Substitutions in a nanobody designed against CutC

The target is the PF03932 family protein CutC from Hyphomicrobiales.

Target sequence: MAMIEICVEGFEEALAAEQAGADRVELCAALSEGGITPSIAQIRLATARCSIPVYVIIRPRGGDFLYTEAEFEAILEDIAAAKTEGADGVVIGFLTEDGRIDIARMKKAVAAARPMGVTCHRAFDMTRDPEEAIDDLIAAGVDRVLSSGQCSNAQDGLGVLKAMIGHADGRIIVMVCGDPDPRLLFDGPVRPDAIDFHFGATGYRESPMRFRNPRVFMGKEQDNREYRRRALDGEAIAARAERLLRLAAS

Starting nanobody, numbered sequentially along the chain: QVQLQESGGGLVQAGGSLRLSCAASGTIFSRNRMGWYRQAPGKQREWVAGINVNGNTDYADFVKGRFTISRDNAKNTVFLQMNSLKPEDTAVYYCNRRGGYRPPRRTPWGKGTQVTVSS

The two are predicted to dock like this:
């Protein structure tokens, strides 16, 4: 049976996602950057208060997945901290300059994560050869890979998603994002034990601040986030999950 | 709601063996990492062994080489084969779906199964 994973910012969103029917959360900070490592306090609170598994993204910065030695050292420290705080898994990804999975770093990070589970994030979508990357992740001991088929639009990535699911042959779970129709990902009947679904379902609400300074931005002016807050939409989460699971069971 | 039912405990002489079982309901068993934990009287619950989705296993140092975790996804069951038992293995044994190094705090627990190892 396929599982629903929701990416969230902080422990309060993790609780909201759980209440909305998520099977697992990916705990992040700064989803505007694609997700970076959350603070230790957010990890501690999420793991203490959620009843569903909590996977923590370990990603020190936005940008590429070609890390310096100093950055990789920090990544290993963050994996150890997540373990100490009771995370159920970590979400990682490392590439070589040639666009291949960095198998040596991946193996070292998997070893550091044990006994936690490991998901490879969308660094996979930046690899040169999805079947090569699947083999590399299996060899490294990774449990799950997140992909939209190496495209920003999962519809354009359907061919790659189908190929990687077939090549994985149940040896690694392929977690799909972008809400592709699971019936298009298999030659025969859907195998719901071979895939998971991943999405973030958030809206925004107006800041309750009455006083506002429109001349100051903490980031870029065009981002205009100073008086708008994330508000997880539980009904939207439940509806998307129901649709995807229904299609996977048909 | 997740329900966990541990069984297979009992009284055994030092050096003996037991096989514990845990039936899980209300969760997607095959898609979760599963783990065994134990709690001796007056002690905190501690992690013993874990098995991930793809069947890879991990063990606490104090049981390595003596205990084996396995799973049967068709029956939603996780097992702990315990060999070469010692008096210090005496505890109530629990399973849980999170299977991580730290015992889950908010996740439902079963009643556990008592293992008593006589010297």
């Amino acid at each position: 049976m396929a599982m629903i994973e929701i990416c969230v910012e902080g422990f309060e969103e993790a609780l909201a996602a759980e209440q909305a029917g998520a099977d697992r959360v990916e705990l992040c900070a700064a989803l505007s950057e694609g997700g970076i490592t959350p603070s230790i306090a957010q990890i501690r609170l999420a793991t203490a208060r959620c009843s569903i598994p909590v996977y923590v993204i370990i990603r020190p910065r936005g940008g590429d997945f070609l890390y310096t030695e100093a950055e990789f050292e920090a990544i290993l420290e963050d994996i150890a901290a997540a373990k100490t705080e009771g995370a159920d898994g970590v979400v990682i990804g490392f590439l070589t300059e040639d666009g291949r999975i960095d198998i040596a770093r991946m193996k070292k990070a998997v070893a550091a994560a044990r006994p936690m589970g490991v998901t490879c994030h969308r660094a996979f979508d930046m690899t040169r050869d999805p079947e090569e990357a699947i083999d590399d992740l299996i060899a490294a001991g990774v449990d799950r890979v997140l992909s939209s088929g190496q495209c920003s639009n999962a519809q354009d990535g359907l061919g790659v998603l189908k190929a990687m699911i077939g090549h994985a042959d149940g040896r690694i779970i392929v977690m799909v994002c972008g809400d592709p129709d699971p019936r298009l990902l298999f030659d025969g009947p859907v195998r719901p034990d071979a895939i998971d679904f991943h999405f973030g379902a958030t809206g925004y609400r107006e800041s309750p601040m009455r006083f506002r300074n429109p001349r100051v931005f903490m980031g870029k002016e065009q981002d205009n986030r100073e008086y708008r807050r994330r508000a997880l939409d539980g009904e939207a989460i439940a509806a998307r999950a129901e649709r995807l699971l229904r299609l996977a069971a048909s | 709601q997740v329900q966990l039912q541990e069984s297979g405990g009992g009284l055994v002489q030092a050096g003996g063996s037991l096989r514990l079982s845990c039936a899980a309901s209300g969760t997607i068993f095959s898609r979760n990492r599963m783990g065994w934990y134990r709690q001796a009287p007056g002690k905190q619950r501690e992690w013993v062994a874990g098995i991930n989705v793809n069947g890879n296993t991990d063990y606490a140092d104090f049981v390595k080489g003596r205990f084996t975790i396995s799973r049967d996804n068709a029956k939603n069951t996780v097992f702990l084969q315990m060999n070469s038992l010692k008096p210090e293995d005496t505890a109530v044994y629990y399973c849980n779906r999170r299977g991580g190094y730290r015992p889950p705090r908010r996740t439902p627990w079963g009643k556990g199964t008592q293992v008593t190892v006589s010297s």

All structures and binding effects here are model predictions, and experiments might show something different.

In the first step, changing binder arginine 102 to aspartate is predicted to be very harmful to binding. Arg102, in CDR3, hydrogen bonds to the backbone of target Thr84 and Glu85 and rests against Glu85 and Gly86. The variant cannot be placed reliably on the target. Aspartate is short, cannot donate those hydrogen bonds and would bring negative charge near Glu85, which may explain the loss. The starting design remains the current lead.

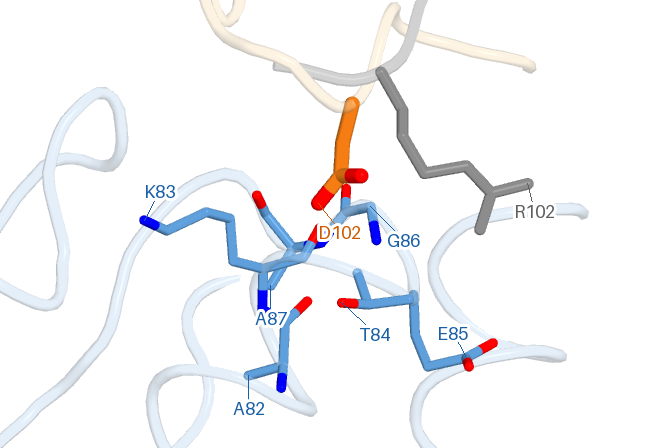
Arginine 102 to aspartate is overlaid on the earlier pose near target Thr84, Glu85 and Gly86, with the old side chain gray, the new one orange and target residues blue. Each close-up shows one of several predicted models, with close polar atoms joined by dashes; the text counts only contacts that most of the models share.

With arginine 102 to proline and arginine 106 to proline together, predicted binding deteriorates. Besides the Arg102 contacts, the pair puts at risk those of CDR3 Arg106, which hydrogen bonds to the backbone of target Arg49 and lies along Arg49, Cys50 and Ser51. No dependable pose emerges. Proline donates no hydrogen bonds and restricts the backbone, so either substitution could disturb the loop. Neither is kept.

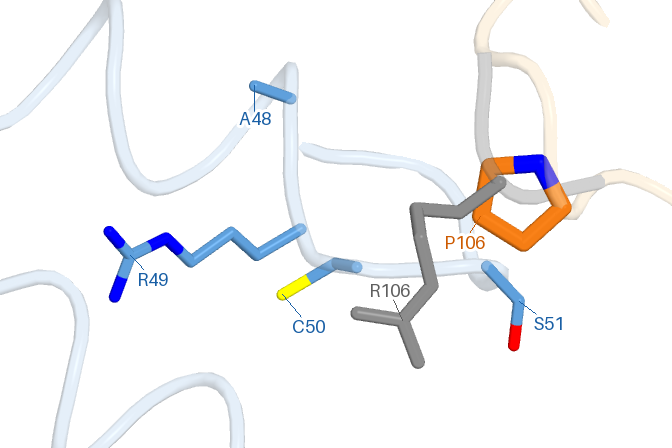
Arginine 106 to proline is shown beside target Arg49, Cys50 and Ser51.

The next step changes asparagine 52 to phenylalanine, and binding drops sharply, per the model. Asn52, in CDR2, touches and hydrogen bonds to Asp143 in a target loop. The variant's position is uncertain, but a bulky nonpolar ring probably makes a poor neighbor for this carboxylate and cannot replace the hydrogen bond. Asn52 stays.

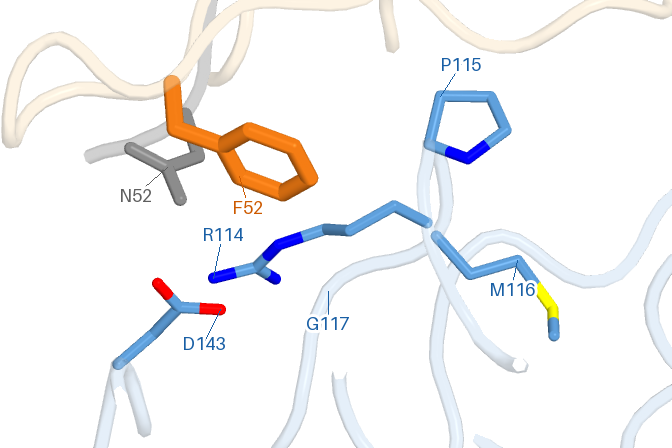
Asparagine 52 to phenylalanine is shown with target Pro115, Gly117 and Asp143.

The modelled grip of the serine 30 to lysine variant loosens. Ser30, in CDR1, has no consistent contact with the target, and the variant yields no trustworthy pose, so the contacts do not explain this result. The current lead is unchanged.

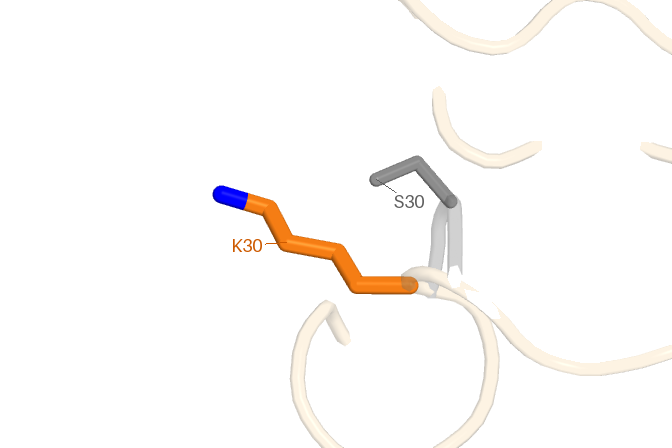
Serine 30 to lysine is shown with no target residue near enough to draw.

If the binder takes on arginine 98 to lysine, its engagement with the target is expected to be severely impaired. Arg98, in CDR3, forms a salt bridge with target Asp88 and a hydrogen bond to the backbone of Cys50. The lysine variant finds no well-defined placement despite keeping the charge. Positive charge alone evidently does not suffice here, and side-chain shape may matter more. The substitution is dropped.

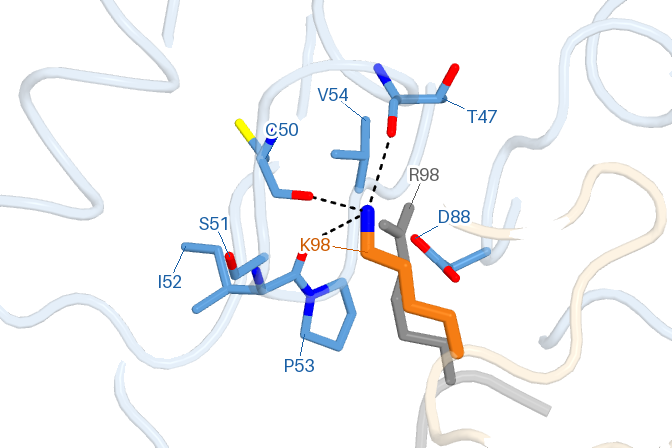
Arginine 98 to lysine is shown among target Cys50, Pro53 and Asp88.

Carrying tyrosine 101 to tryptophan and arginine 105 to asparagine, the binder forms a predicted interaction much weaker than that of the current lead. Both positions are in CDR3, where Tyr101 leans on target Lys83 and Pro115 and Arg105 only grazes Ala48. The variant has no reliable pose. The larger ring may fit poorly, but its effect cannot be separated from the loss of Arg105, and both substitutions are discarded.

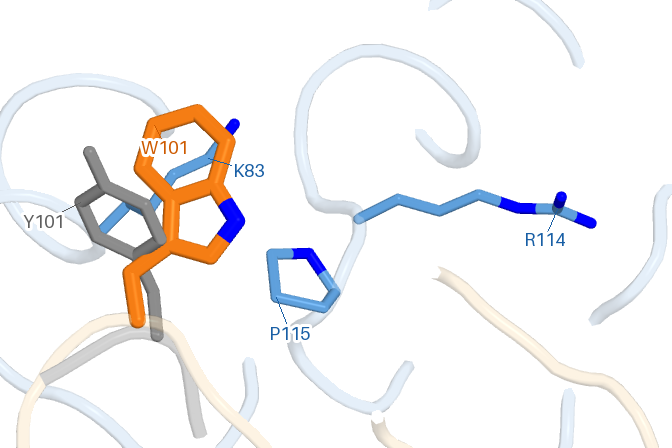
Tyrosine 101 to tryptophan is overlaid on the earlier pose beside target Lys83, Arg114 and Pro115.

Pairing arginine 33 to alanine with arginine 102 to asparagine is harmful to predicted binding. Arg33, in CDR1, sits against target Pro115 and hydrogen bonds to its backbone. Alanine cannot make that side-chain bond, and asparagine may be too short to reach the backbone that Arg102 holds. The model gives no firm placement, and either change could be responsible. Both arginines remain.

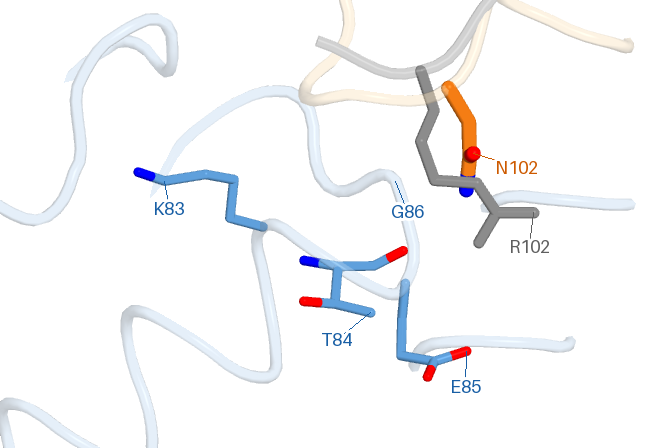
Arginine 102 to asparagine is overlaid on the earlier pose near target Thr84, Glu85 and Gly86.

For asparagine 32 to isoleucine with arginine 98 to tryptophan, computed binding holds roughly steady. Asn32, in CDR1, brushes target Met3 and Pro53, whereas Ile32 makes no lasting contact. Trp98 gives up the bonds to Asp88 and Cys50 and only skims Pro115. The pose shifts, so that binder Arg31 loses its hydrogen bond to target Pro192 and its packing against Asp193, and Arg33 no longer rests on Pro115. The contacts do not explain why these losses are tolerated, but the salt bridge from position 98 appears dispensable in this combination. The current lead stands.

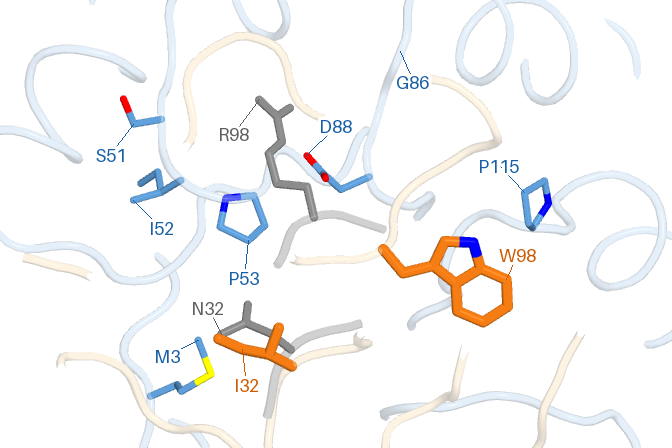
Arginine 98 to tryptophan and asparagine 32 to isoleucine are shown with target Met3, Pro53, Asp88 and Pro115.

When arginine 31 to leucine is combined with arginine 98 to alanine, modelled binding falls steeply. Arg31, in CDR1, forms a salt bridge with Asp196 on a target strand, hydrogen bonds to the backbone of Met1, Pro192, Asp193 and Ile195, and lies against Met3, Ile173 and Asp193. Leucine could supply only the nonpolar part of this network, while alanine removes the side-chain interactions at 98. No credible pose results, the blame cannot be apportioned, and the pair is rejected.

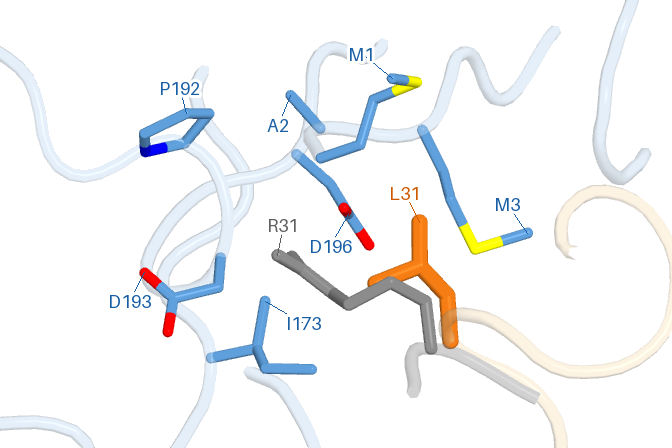
Arginine 31 to leucine is overlaid on the earlier pose among target Met3, Ile173, Asp193 and Asp196.

The variant with asparagine 56 to leucine and aspartate 58 to glycine has a looser predicted hold on the target. In CDR2, Asn56 is in marginal contact with target Arg114 and Gly141, while Asp58 lies against Arg114 and Pro115 and forms a salt bridge with Arg114. The variant's placement is unresolved. Glycine leaves no side chain to cover that loop, a plausible cost, although leucine may also contribute. Neither is carried forward.

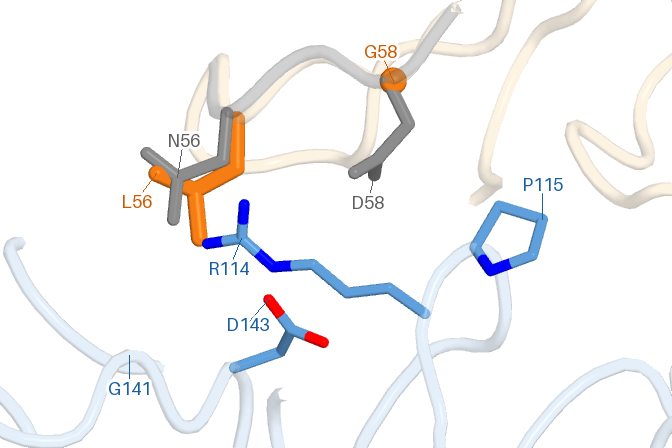
Aspartate 58 to glycine and asparagine 56 to leucine are overlaid on the earlier pose near target Arg114, Pro115 and Gly141.

Introducing arginine 31 to methionine and tyrosine 101 to glutamate is expected to impair engagement. Methionine is long and flexible but lacks the charge and donors that Arg31 offers target Asp196 and the nearby backbone. Glutamate puts an acid where Tyr101 meets Lys83 and Pro115. With no dependable pose and two changes at once, the cause stays open, and the current lead is retained.

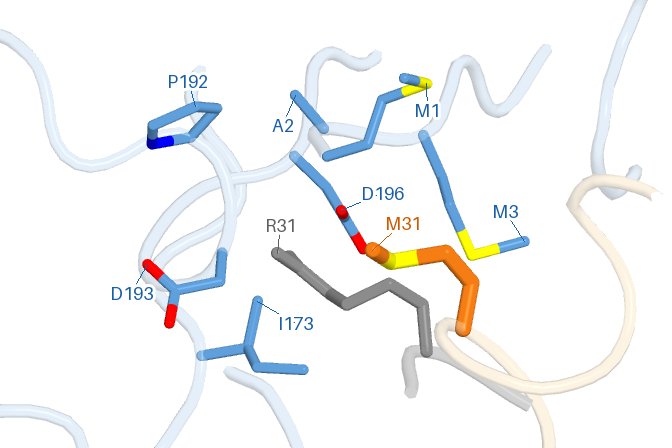
Arginine 31 to methionine is overlaid on the earlier pose near target Ile173, Asp193 and Asp196.

With arginine 33 to alanine and aspartate 58 to asparagine, the computed interaction is far weaker than that of the current lead. Both original residues touch target Pro115. Alanine removes the hydrogen bond to its backbone, and asparagine removes the charge that pairs with Arg114 without adding nonpolar surface. The variant cannot be positioned with confidence, perhaps because two holds on the same target loop weaken together. The pair is set aside.

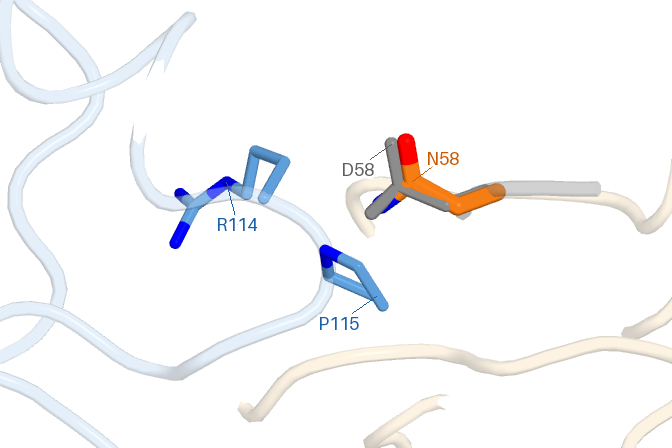
Aspartate 58 to asparagine is shown beside target Arg114 and Pro115.

Changing arginine 31 to glycine alone is predicted to be very harmful. It removes the whole side chain that reaches target Asp196, Ile173 and the surrounding backbone, and no settled pose remains. This step isolates position 31 and, with the leucine and methionine variants, suggests that Arg31 is an anchor. The arginine is kept.

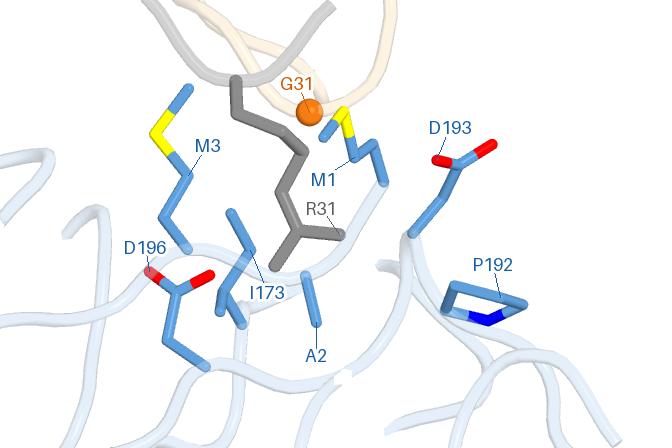
Arginine 31 to glycine is overlaid on the earlier pose among target Met3, Ile173, Asp193 and Asp196.

For arginine 98 to glutamine together with tyrosine 101 to glutamine, predicted binding improves. Gln98 hydrogen bonds to target Asp88 in place of the salt bridge and lets go of Cys50, while Gln101 keeps Pro115 but leaves Lys83. The pose shifts. Binder Arg102 now forms a salt bridge with Asp88, and both it and Arg105 hydrogen bond to the Cys50 backbone. Meanwhile Arg31 loses contact with Met3 and its bond to Pro192, and Arg33 loses its bond to Pro115. The neutral amides may let CDR3 settle so that other arginines take over the role of Arg98, although neither substitution can be credited alone. This variant becomes the current lead.

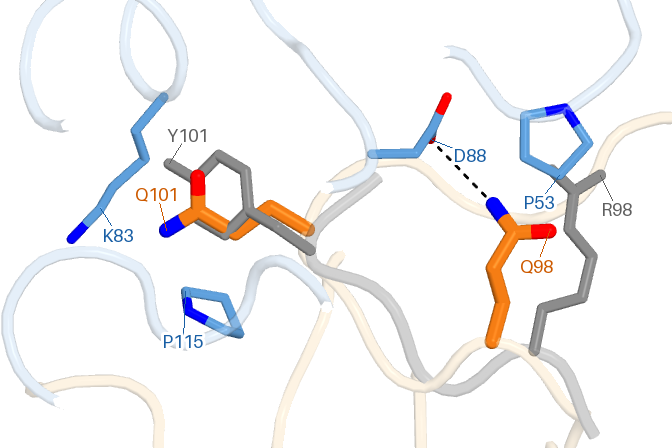
Arginine 98 to glutamine and tyrosine 101 to glutamine are shown near target Lys83, Asp88 and Pro115, with the old binder overlaid on the new pose.

The following step changes asparagine 56 to isoleucine, and modelled binding rises. Asn56 grazes target Gly141, and Ile56 only lightly meets Gly141 and Arg114. The larger changes lie elsewhere. Binder Asn54 gains packing and a backbone hydrogen bond with target Arg171, Gln101 bonds to the Lys83 backbone, and Gln98 loses its bond to Asp88. The benefit therefore seems indirect, perhaps through the branched side chain adjusting CDR2. The earlier leucine came with glycine at 58 and so offers no clean comparison. Ile56 joins the current lead.

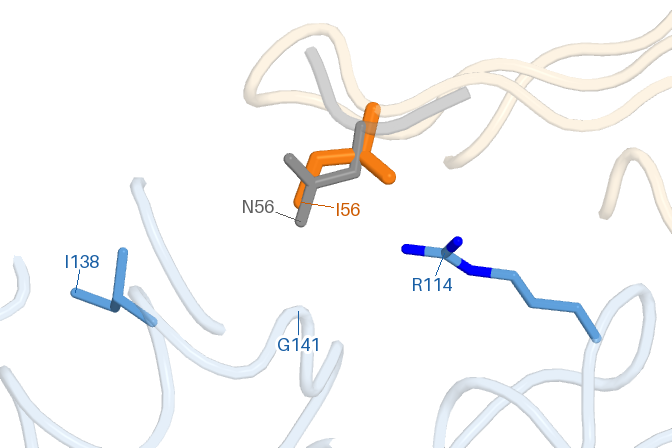
Asparagine 56 to isoleucine is shown with target Arg114, Ile138 and Gly141.

The predicted grip of the aspartate 58 to tyrosine variant tightens. In the current lead, Asp58 touches target Arg114 and forms a salt bridge with it. Tyr58 gives up that bridge but lies against both Arg114 and Pro115. Binder Arg33 also regains its hydrogen bond to the Pro115 backbone and forms a salt bridge with target Asp143. An aromatic ring suits the flat faces of arginine and proline, so coverage may count for more than charge here, which is consistent with the earlier glycine and asparagine pairs. Tyr58 is kept.

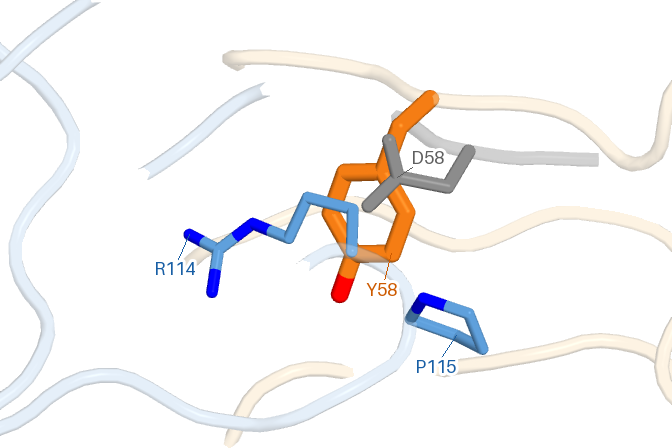
Aspartate 58 to tyrosine is shown beside target Arg114 and Pro115.

The best design overall carries Ile56, Tyr58, Gln98 and Gln101. It is predicted to bind far better than the start, and its interface is modelled with confidence.

Final sequence: QVQLQESGGGLVQAGGSLRLSCAASGTIFSRNRMGWYRQAPGKQREWVAGINVNGITYYADFVKGRFTISRDNAKNTVFLQMNSLKPEDTAVYYCNRQGGQRPPRRTPWGKGTQVTVSS

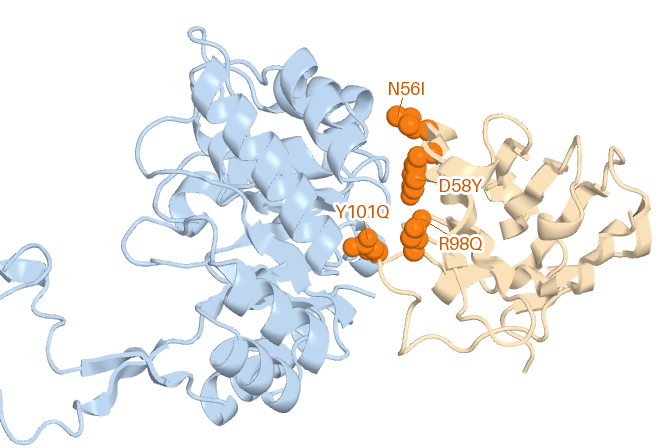
The whole final complex is shown with the target pale blue, the binder pale orange and the side chains that differ from the start as orange spheres.

Against this target, the predictions favor arginines that reach acidic side chains and exposed backbone. Binder Arg31 pairs with target Asp196 and bonds to the backbone of Asp193 and Ile195. Arg33 pairs with Asp143, and Arg102 pairs with Asp88 while bonding to the backbone of Thr47, Cys50 and Ile52. Single substitutions support Arg31 and Arg102 most directly. Binder Arg105 and Arg106 extend this hold to target Cys50 and Glu18, respectively. Arg31 and Arg33 do sit near the like charges of target Arg144 and Arg114, so placement matters as well as charge.

The predictions also favor covering the target loop around Pro115, with aromatic side chains at binder positions 47 and 58 and glutamine at 101. Neutral glutamine at 98 accompanies the preferred CDR3 pose, and isoleucine suits 56, where binder Val53 and Asn54 nearby engage target Arg171. They argue against stripping the side chain from 31, an acid at 102, phenylalanine at 52 and lysine at 30 or 98, and, less directly, against alanine at 33 or prolines at 102 and 106.